Designing a nanobody against dihydroneopterin aldolase

The target is dihydroneopterin aldolase from Myxococcota, possibly just one domain of it: MVTEYTIRLHSIRFRTNMGASRSERSIPQEILVDVELTLPVAALPRRDLRRDAVDYGVIADLVVKEGLAEPYHLLETYAQRLVDRLLETTPALRVRVGATKLRVPTSHSVDRAVVELVASRD

The starting nanobody, numbered sequentially rather than by an antibody scheme: QVQLQESGGGLVQPGGSLRLSCAASGRQFRSVMMSWFRQAPGKEREFVATAFWLGDFKFYADSVQGRFTVSRDNAKNTVYLQMNSLKPEDTAVYYCAIRRVEYGRPTYDYWGQGTQVTVSS

Every structure and binding outcome here is computed, not measured.

What verdict would you give Val32Gly/Phe52Tyr for binding the target? Prediction: favourable; binding goes up, and this mutant becomes the baseline. In the binder's CDR2, Phe52 lies against target Thr90, Pro91 and Arg121, while Tyr52 covers Thr89, Thr90 and Pro91, where a target helix runs into a loop. Position 32, in CDR1, makes no stable contact before or after. Either change could be responsible.

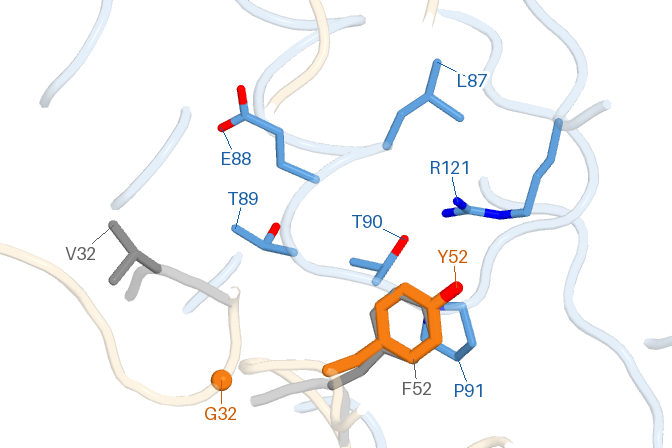
Phe52Tyr and Val32Gly near target Glu88, Thr89, Thr90, Pro91 and Arg121, with old side chains gray, new ones orange and target residues blue. Each close-up shows one of several predicted models, with close polar atoms joined by dashes; some don't hold up in repeat predictions, and the text doesn't count them.

Does Trp53Pro/Arg99Leu strengthen binding? Prediction: no, binding stays about the same, so the baseline stands. In CDR2, Pro53 still touches target Thr89 but loses the tryptophan's contact with Val58 and its backbone hydrogen bond to Thr89. In CDR3, Leu99 gives up the arginine's hydrogen bonds to the backbone of target Leu87 and Glu88, but removes a positive charge near target Arg121. Binder Arg30 and Met33 also form new bonds to Glu88, so gains and losses may cancel.

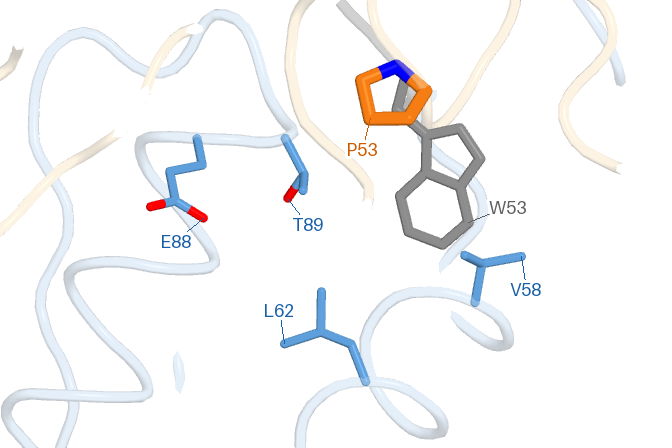
Trp53Pro with target Val58, Leu62, Glu88 and Thr89.

Is Met33Ala/Trp53Pro bad news for binding? Prediction: no, good news; binding rises, and both changes join the baseline. Met33 in CDR1 rests against target Glu88, whereas Ala33 makes a backbone-to-backbone hydrogen bond with it. Pro53 again keeps only its Thr89 contact. Binder Arg30 takes over from Arg100 as the salt-bridge partner of Glu88, Tyr52 hydrogen-bonds to target Arg121, and Phe59 reaches target Pro91. Trimming two bulky side chains may let the loops settle more comfortably against the helix.

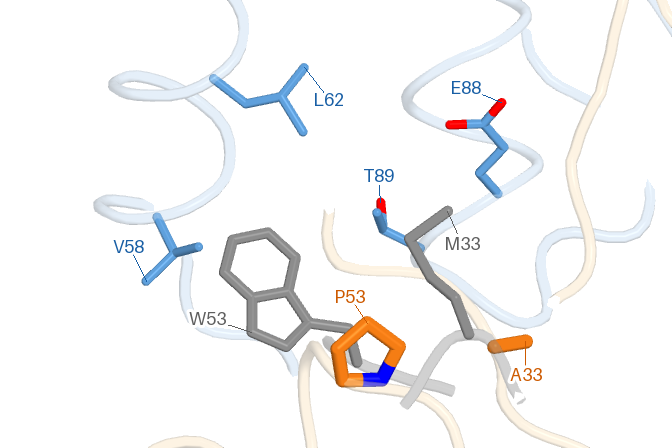
Trp53Pro and Met33Ala with target Val58, Leu62, Glu88 and Thr89.

Would the Arg30Lys/Leu54Phe mutant outcompete the baseline for the target? Prediction: no, plausibly it would lose, and it is dropped. Binder Arg30 lies along target Arg85 and pairs with Glu88, but Lys30 holds neither contact despite having the same charge. In CDR2, Phe54 keeps the leucine's contacts with target Val58, Thr89 and Thr90 and adds Ile59. Binder Ala33 loses its hydrogen bond, and Phe59 leaves Pro91. The missing salt bridge is a likely cost, though the larger ring could also be nudging the binder out of place.

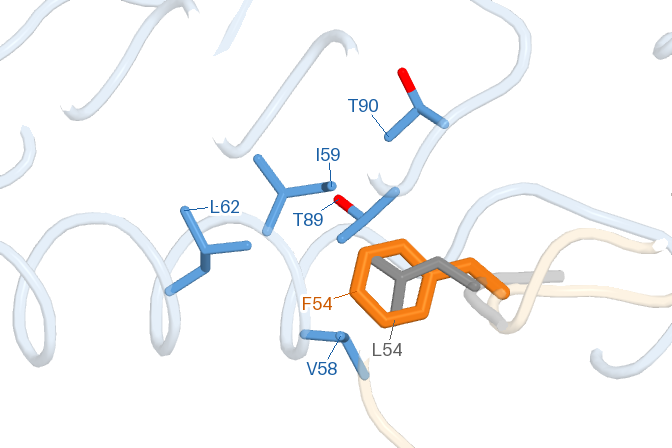
Leu54Phe with target Val58, Ile59, Leu62, Thr89 and Thr90.

Does the Ser31Thr/Gly104Glu mutant bind more tightly than the baseline? Prediction: no; binding is weaker, and neither change is kept. Position 31 in CDR1 only grazes the target either way. In CDR3, the backbone of Gly104 hydrogen-bonds to target Asp84, but Glu104 makes no lasting contact, and binder Tyr103 loses its own bond to Asp84. An acidic side chain brought toward an aspartate, at the cost of glycine's flexibility, is the more obvious suspect.

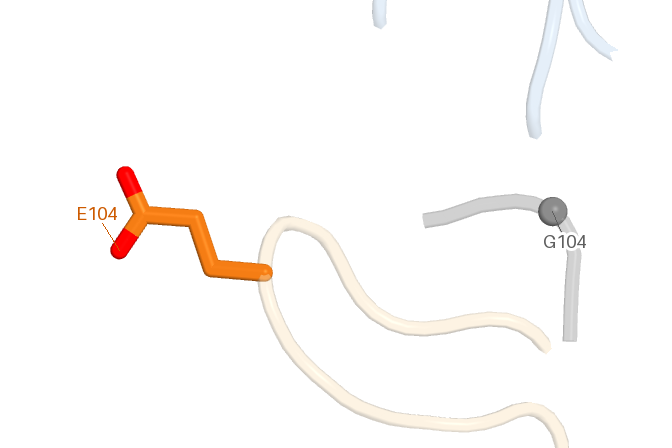
Gly104Glu, with the old binder overlaid on the new pose and no target residue near enough to draw.

Is complex formation favoured or disfavoured by Pro53Asn/Val101Leu? Prediction: disfavoured, so the baseline is unchanged. Binder Asn53 only brushes target Thr89, where proline sits snugly. In CDR3, Leu101 touches the same target residues as valine (Asp84, Leu87 and Glu88) and adds a backbone hydrogen bond to Arg85. Elsewhere, the binder loses the Arg30 salt bridge and the Tyr52 bond to Arg121, suggesting that one or both changes shift how it sits.

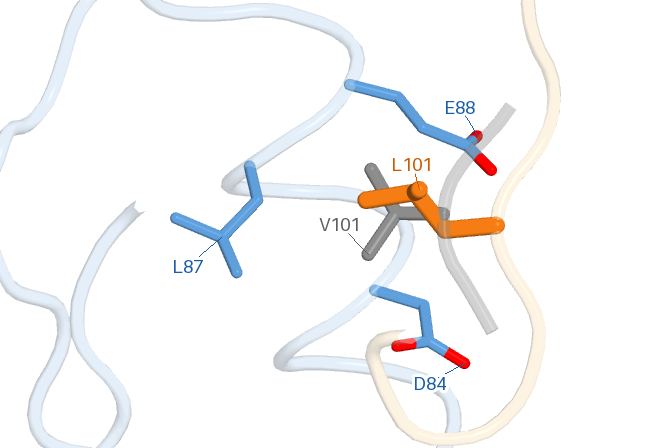
Val101Leu with target Asp84, Leu87 and Glu88.

How would you rate Gly32Ser/Glu102Pro for binding? Prediction: strongly unfavourable; binding drops sharply, and the mutant is discarded. Binder Gly32 only skims target Glu88 and Thr89, and Glu102 only skims Asp84. The mutant has no reliable modelled pose, so its contacts cannot explain the result. Replacing a glycine and introducing a proline both restrict backbone shape, and either might distort a binding loop.

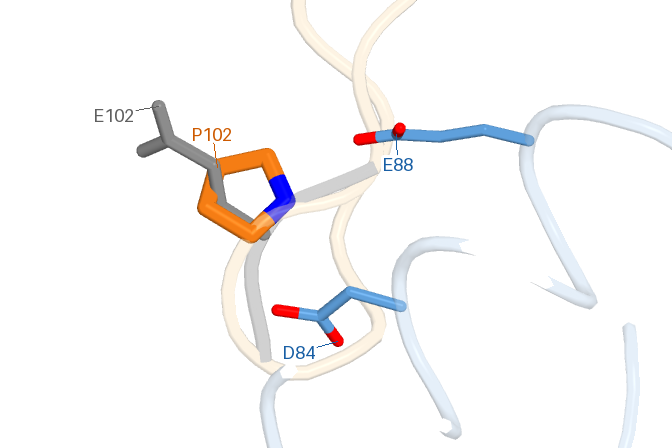
Glu102Pro with target Asp84 and Glu88.

Does Leu54Ile strengthen binding? Prediction: yes, it does, and Ile54 enters the baseline. This lone change keeps the binder's contacts with target Val58, Thr89 and Thr90, extends them to Ile59, and adds a backbone-to-backbone hydrogen bond with Thr89. Leucine and isoleucine are the same size, so shape is the likely explanation. Branching closer to the backbone seems to suit this hydrophobic patch while positioning the main chain to bond.

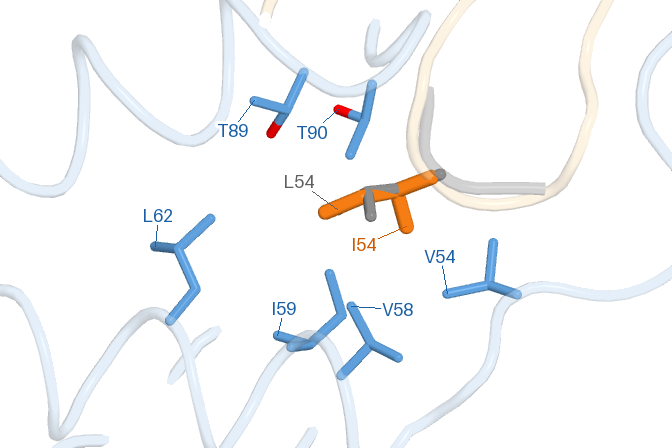
Leu54Ile with target Val54, Val58, Ile59, Leu62, Thr89 and Thr90.

Does Tyr52Thr/Val101His spell trouble for binding? Prediction: yes, binding suffers badly, and the baseline stays. Binder Thr52 still touches target Thr90 and Pro91 but loses the hydrogen bond to Arg121. His101 retains all of valine's contacts with target Asp84, Leu87 and Glu88. So small a difference in contacts hardly explains so large a drop. Losing an aromatic ring over Pro91 or pressing a polar ring against Leu87 could each worsen the fit.

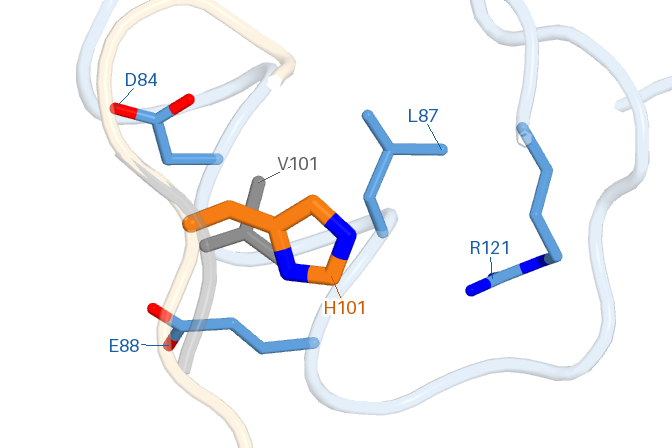
Val101His with target Asp84, Leu87, Glu88 and Arg121.

Would the Tyr52Phe mutant outcompete the baseline? Prediction: plausibly not; they look evenly matched, and tyrosine stays. Without the hydroxyl, the binder loses its hydrogen bond to target Arg121, but the ring still covers Thr90 and Pro91 and picks up Thr89. Nearby, binder Phe57 trades target Val54 for Pro40 and Ala42, and Phe59 leaves Pro91. The hydroxyl appears dispensable, which hints that Val32Gly contributed to the earlier gain, although the surroundings have since changed.

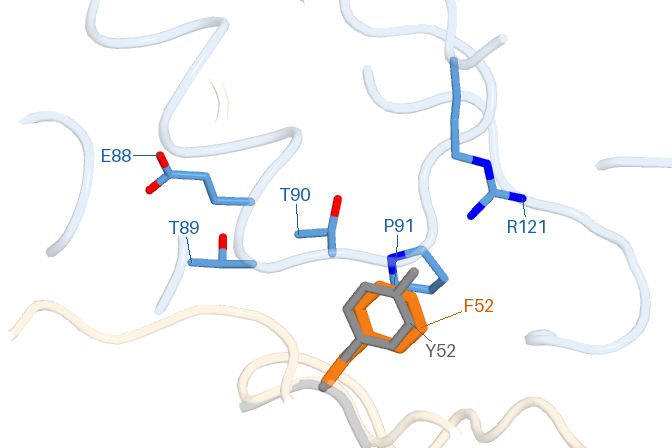
Tyr52Phe with target Glu88, Thr89, Thr90, Pro91 and Arg121.

Is the Arg30Asn/Tyr103Arg mutant a tighter binder than the baseline? Prediction: no; binding is weaker, so it is set aside. Binder Asn30 loses the arginine's hold on target Arg85 and Glu88, though binder Arg100 steps in to pair with Glu88. In CDR3, Arg103 keeps the backbone hydrogen bond to target Asp84 but loses the tyrosine's contact with Gln80. Both changes remove contacts along the same helix, and either could be costly.

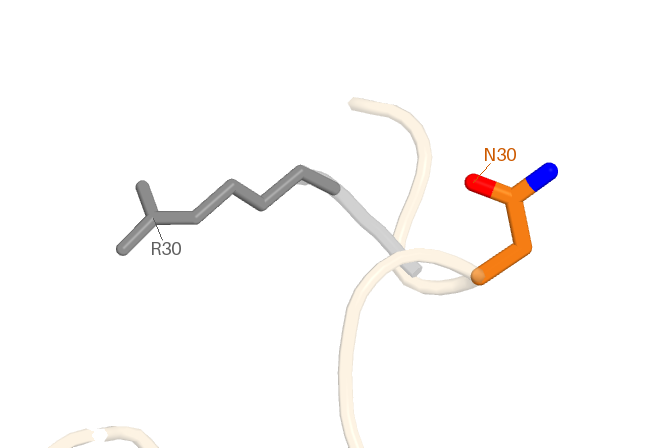
Arg30Asn, with the old binder superimposed on the new pose and no target residue close enough to show.

Does Ser31Gly/Asp56Asn favour or disfavour complex formation? Prediction: neither; formation is essentially unaffected, and the baseline carries on. Before and after, binder position 31 makes only glancing contact with target Thr89, as does position 56 in CDR2 with target Arg51. Binder Arg30 gains a backbone hydrogen bond to Arg85 and Tyr52 gains contact with Thr89, to no evident benefit. Both changed positions seem peripheral.

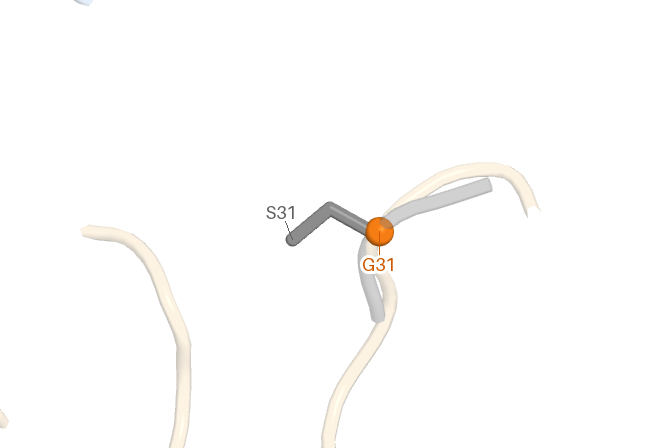
Ser31Gly, with no target residue near enough to draw.

What is the verdict on Arg99Leu/Glu102Arg? Prediction: favourable; binding goes up, and this mutant is the new baseline. Binder Arg99 hydrogen-bonds to the backbone of target Leu87 but sits near the like-charged Arg121. Leu99 removes that pairing of positive charges and rests against Glu88. Position 102 still only grazes target Asp84, but now carries the opposite charge to it. Binder Ser31 also gains a backbone hydrogen bond to Arg85, and Tyr52 reaches Thr89. Better charge matching is a reasonable explanation, though neither change is tested alone, and Arg99Leu brought no predicted gain alongside Trp53Pro.

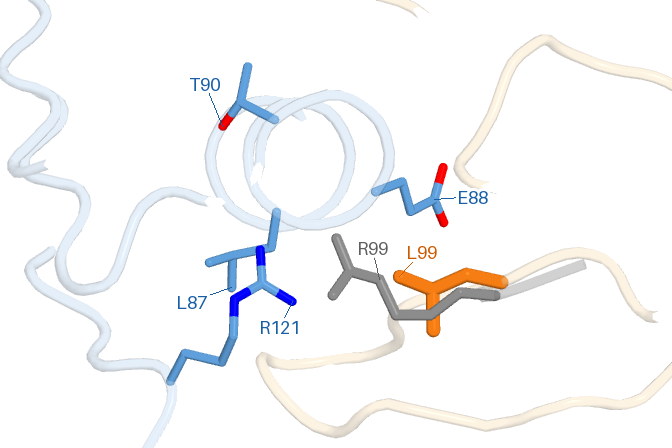
Arg99Leu with target Leu87, Glu88, Thr90 and Arg121.

Does Val101Arg strengthen binding? Prediction: no, binding gets weaker, and valine is retained. Binder Arg101 keeps the contacts with target Asp84, Leu87 and Glu88, and also reaches Arg121 and hydrogen-bonds to its backbone. The extra contacts evidently do not pay for themselves. A long, charged side chain may fit poorly against Leu87, and it brings a positive charge back toward Arg121.

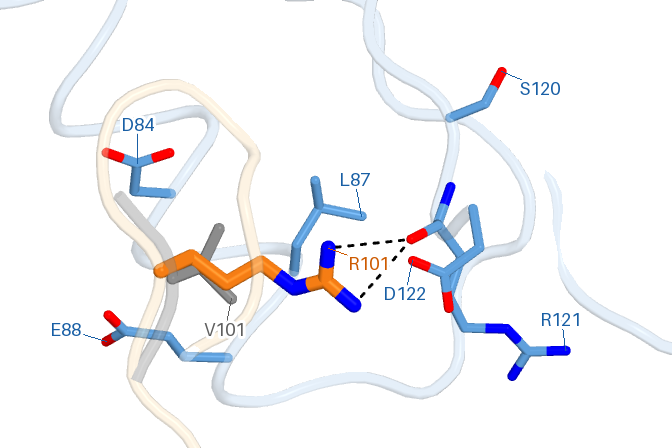
Val101Arg with target Asp84, Leu87, Glu88, Ser120, Arg121 and Asp122.

Is Pro53Ser/Val101Leu bad news for binding? Prediction: yes, binding suffers heavily, and both changes are dropped. Binder Ser53 swaps proline's packing against target Thr89 for hydrogen bonds to that residue's backbone, while Leu101 reproduces valine's contacts. Binder Phe59 loses target Pro91, and Leu99 loses Glu88. These losses only partly explain the size of the fall. Proline's rigidity, valine's compactness or both may matter, but as with Pro53Asn/Val101Leu, the two cannot be separated.

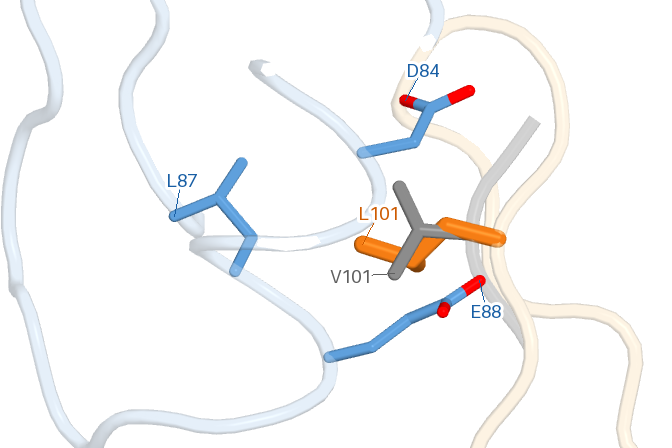
Val101Leu beside target Asp84, Leu87 and Glu88.

Would the Tyr52Arg/Tyr103Trp mutant outcompete the baseline? Prediction: no, plausibly it would lose by a wide margin, so it is not kept. Binder Arg52 hydrogen-bonds to the backbone of target Leu87 and Glu88, but abandons Pro91 and puts a positive charge near Arg121. Trp103 preserves the tyrosine's contacts with target Gln80 and Asp84. Binder Phe57 shifts, Phe59 leaves Pro91, and Leu99 leaves Glu88. Position 52 looks the likelier cause, though the bulkier tryptophan may contribute.

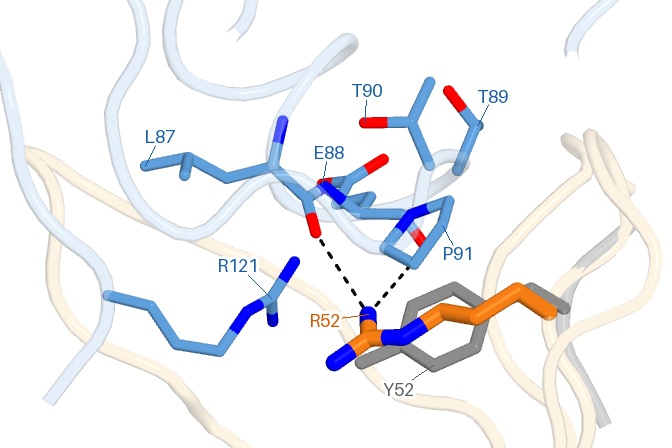
Tyr52Arg with target Leu87, Glu88, Thr89, Thr90, Pro91 and Arg121.

The best design overall carries Val32Gly/Met33Ala/Phe52Tyr/Trp53Pro/Leu54Ile/Arg99Leu/Glu102Arg. It is predicted to bind far better than the starting nanobody, with a confidently modelled interface.

Its sequence is: QVQLQESGGGLVQPGGSLRLSCAASGRQFRSGAMSWFRQAPGKEREFVATAYPIGDFKFYADSVQGRFTVSRDNAKNTVYLQMNSLKPEDTAVYYCAILRVRYGRPTYDYWGQGTQVTVSS

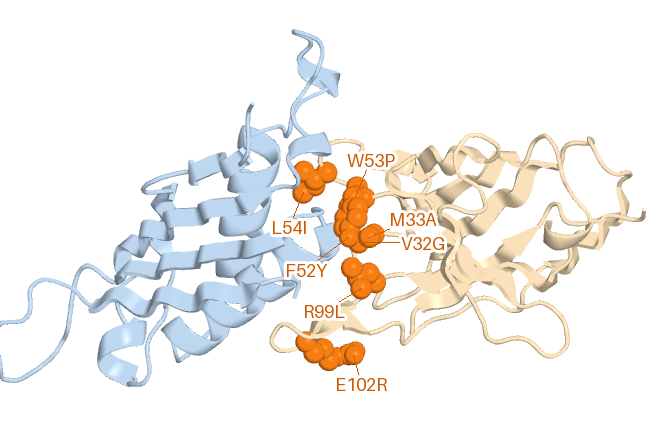
The whole final complex, with the target pale blue, the binder pale orange and side chains that differ from the start shown as orange spheres.

The predictions favour a binder that grips the target's helix from Gln80 to Thr89 and covers the loop just after it. Along the helix, they favour compact, hydrophobic Val101 against target Leu87, an aromatic residue at 103 against Gln80, and Gly104 offering its backbone to Asp84. Target Glu88 is a hub, with a salt bridge to binder Arg30, hydrogen bonds to the backbones of Ala33 and Val101, and packing from Leu99. Small residues at binder positions 32 and 33 accompany the gains.

Over target Thr89, Thr90 and Pro91, the predictions favour tyrosine or phenylalanine at binder position 52, supported by Pro53, Phe57 and Phe59. Isoleucine at 54, against target Val58 and Ile59, is the one improvement traced to a single change.

The predictions argue against positive charge near target Arg121, acidic residues near Asp84, and larger side chains at binder position 101. They also caution against replacing binder Arg30, Gly32 or Pro53, or putting proline at 102, although most of these warnings come from paired changes. Extra hydrogen bonds alone are a poor guide here, since several mutants gain them and are still predicted to bind less well.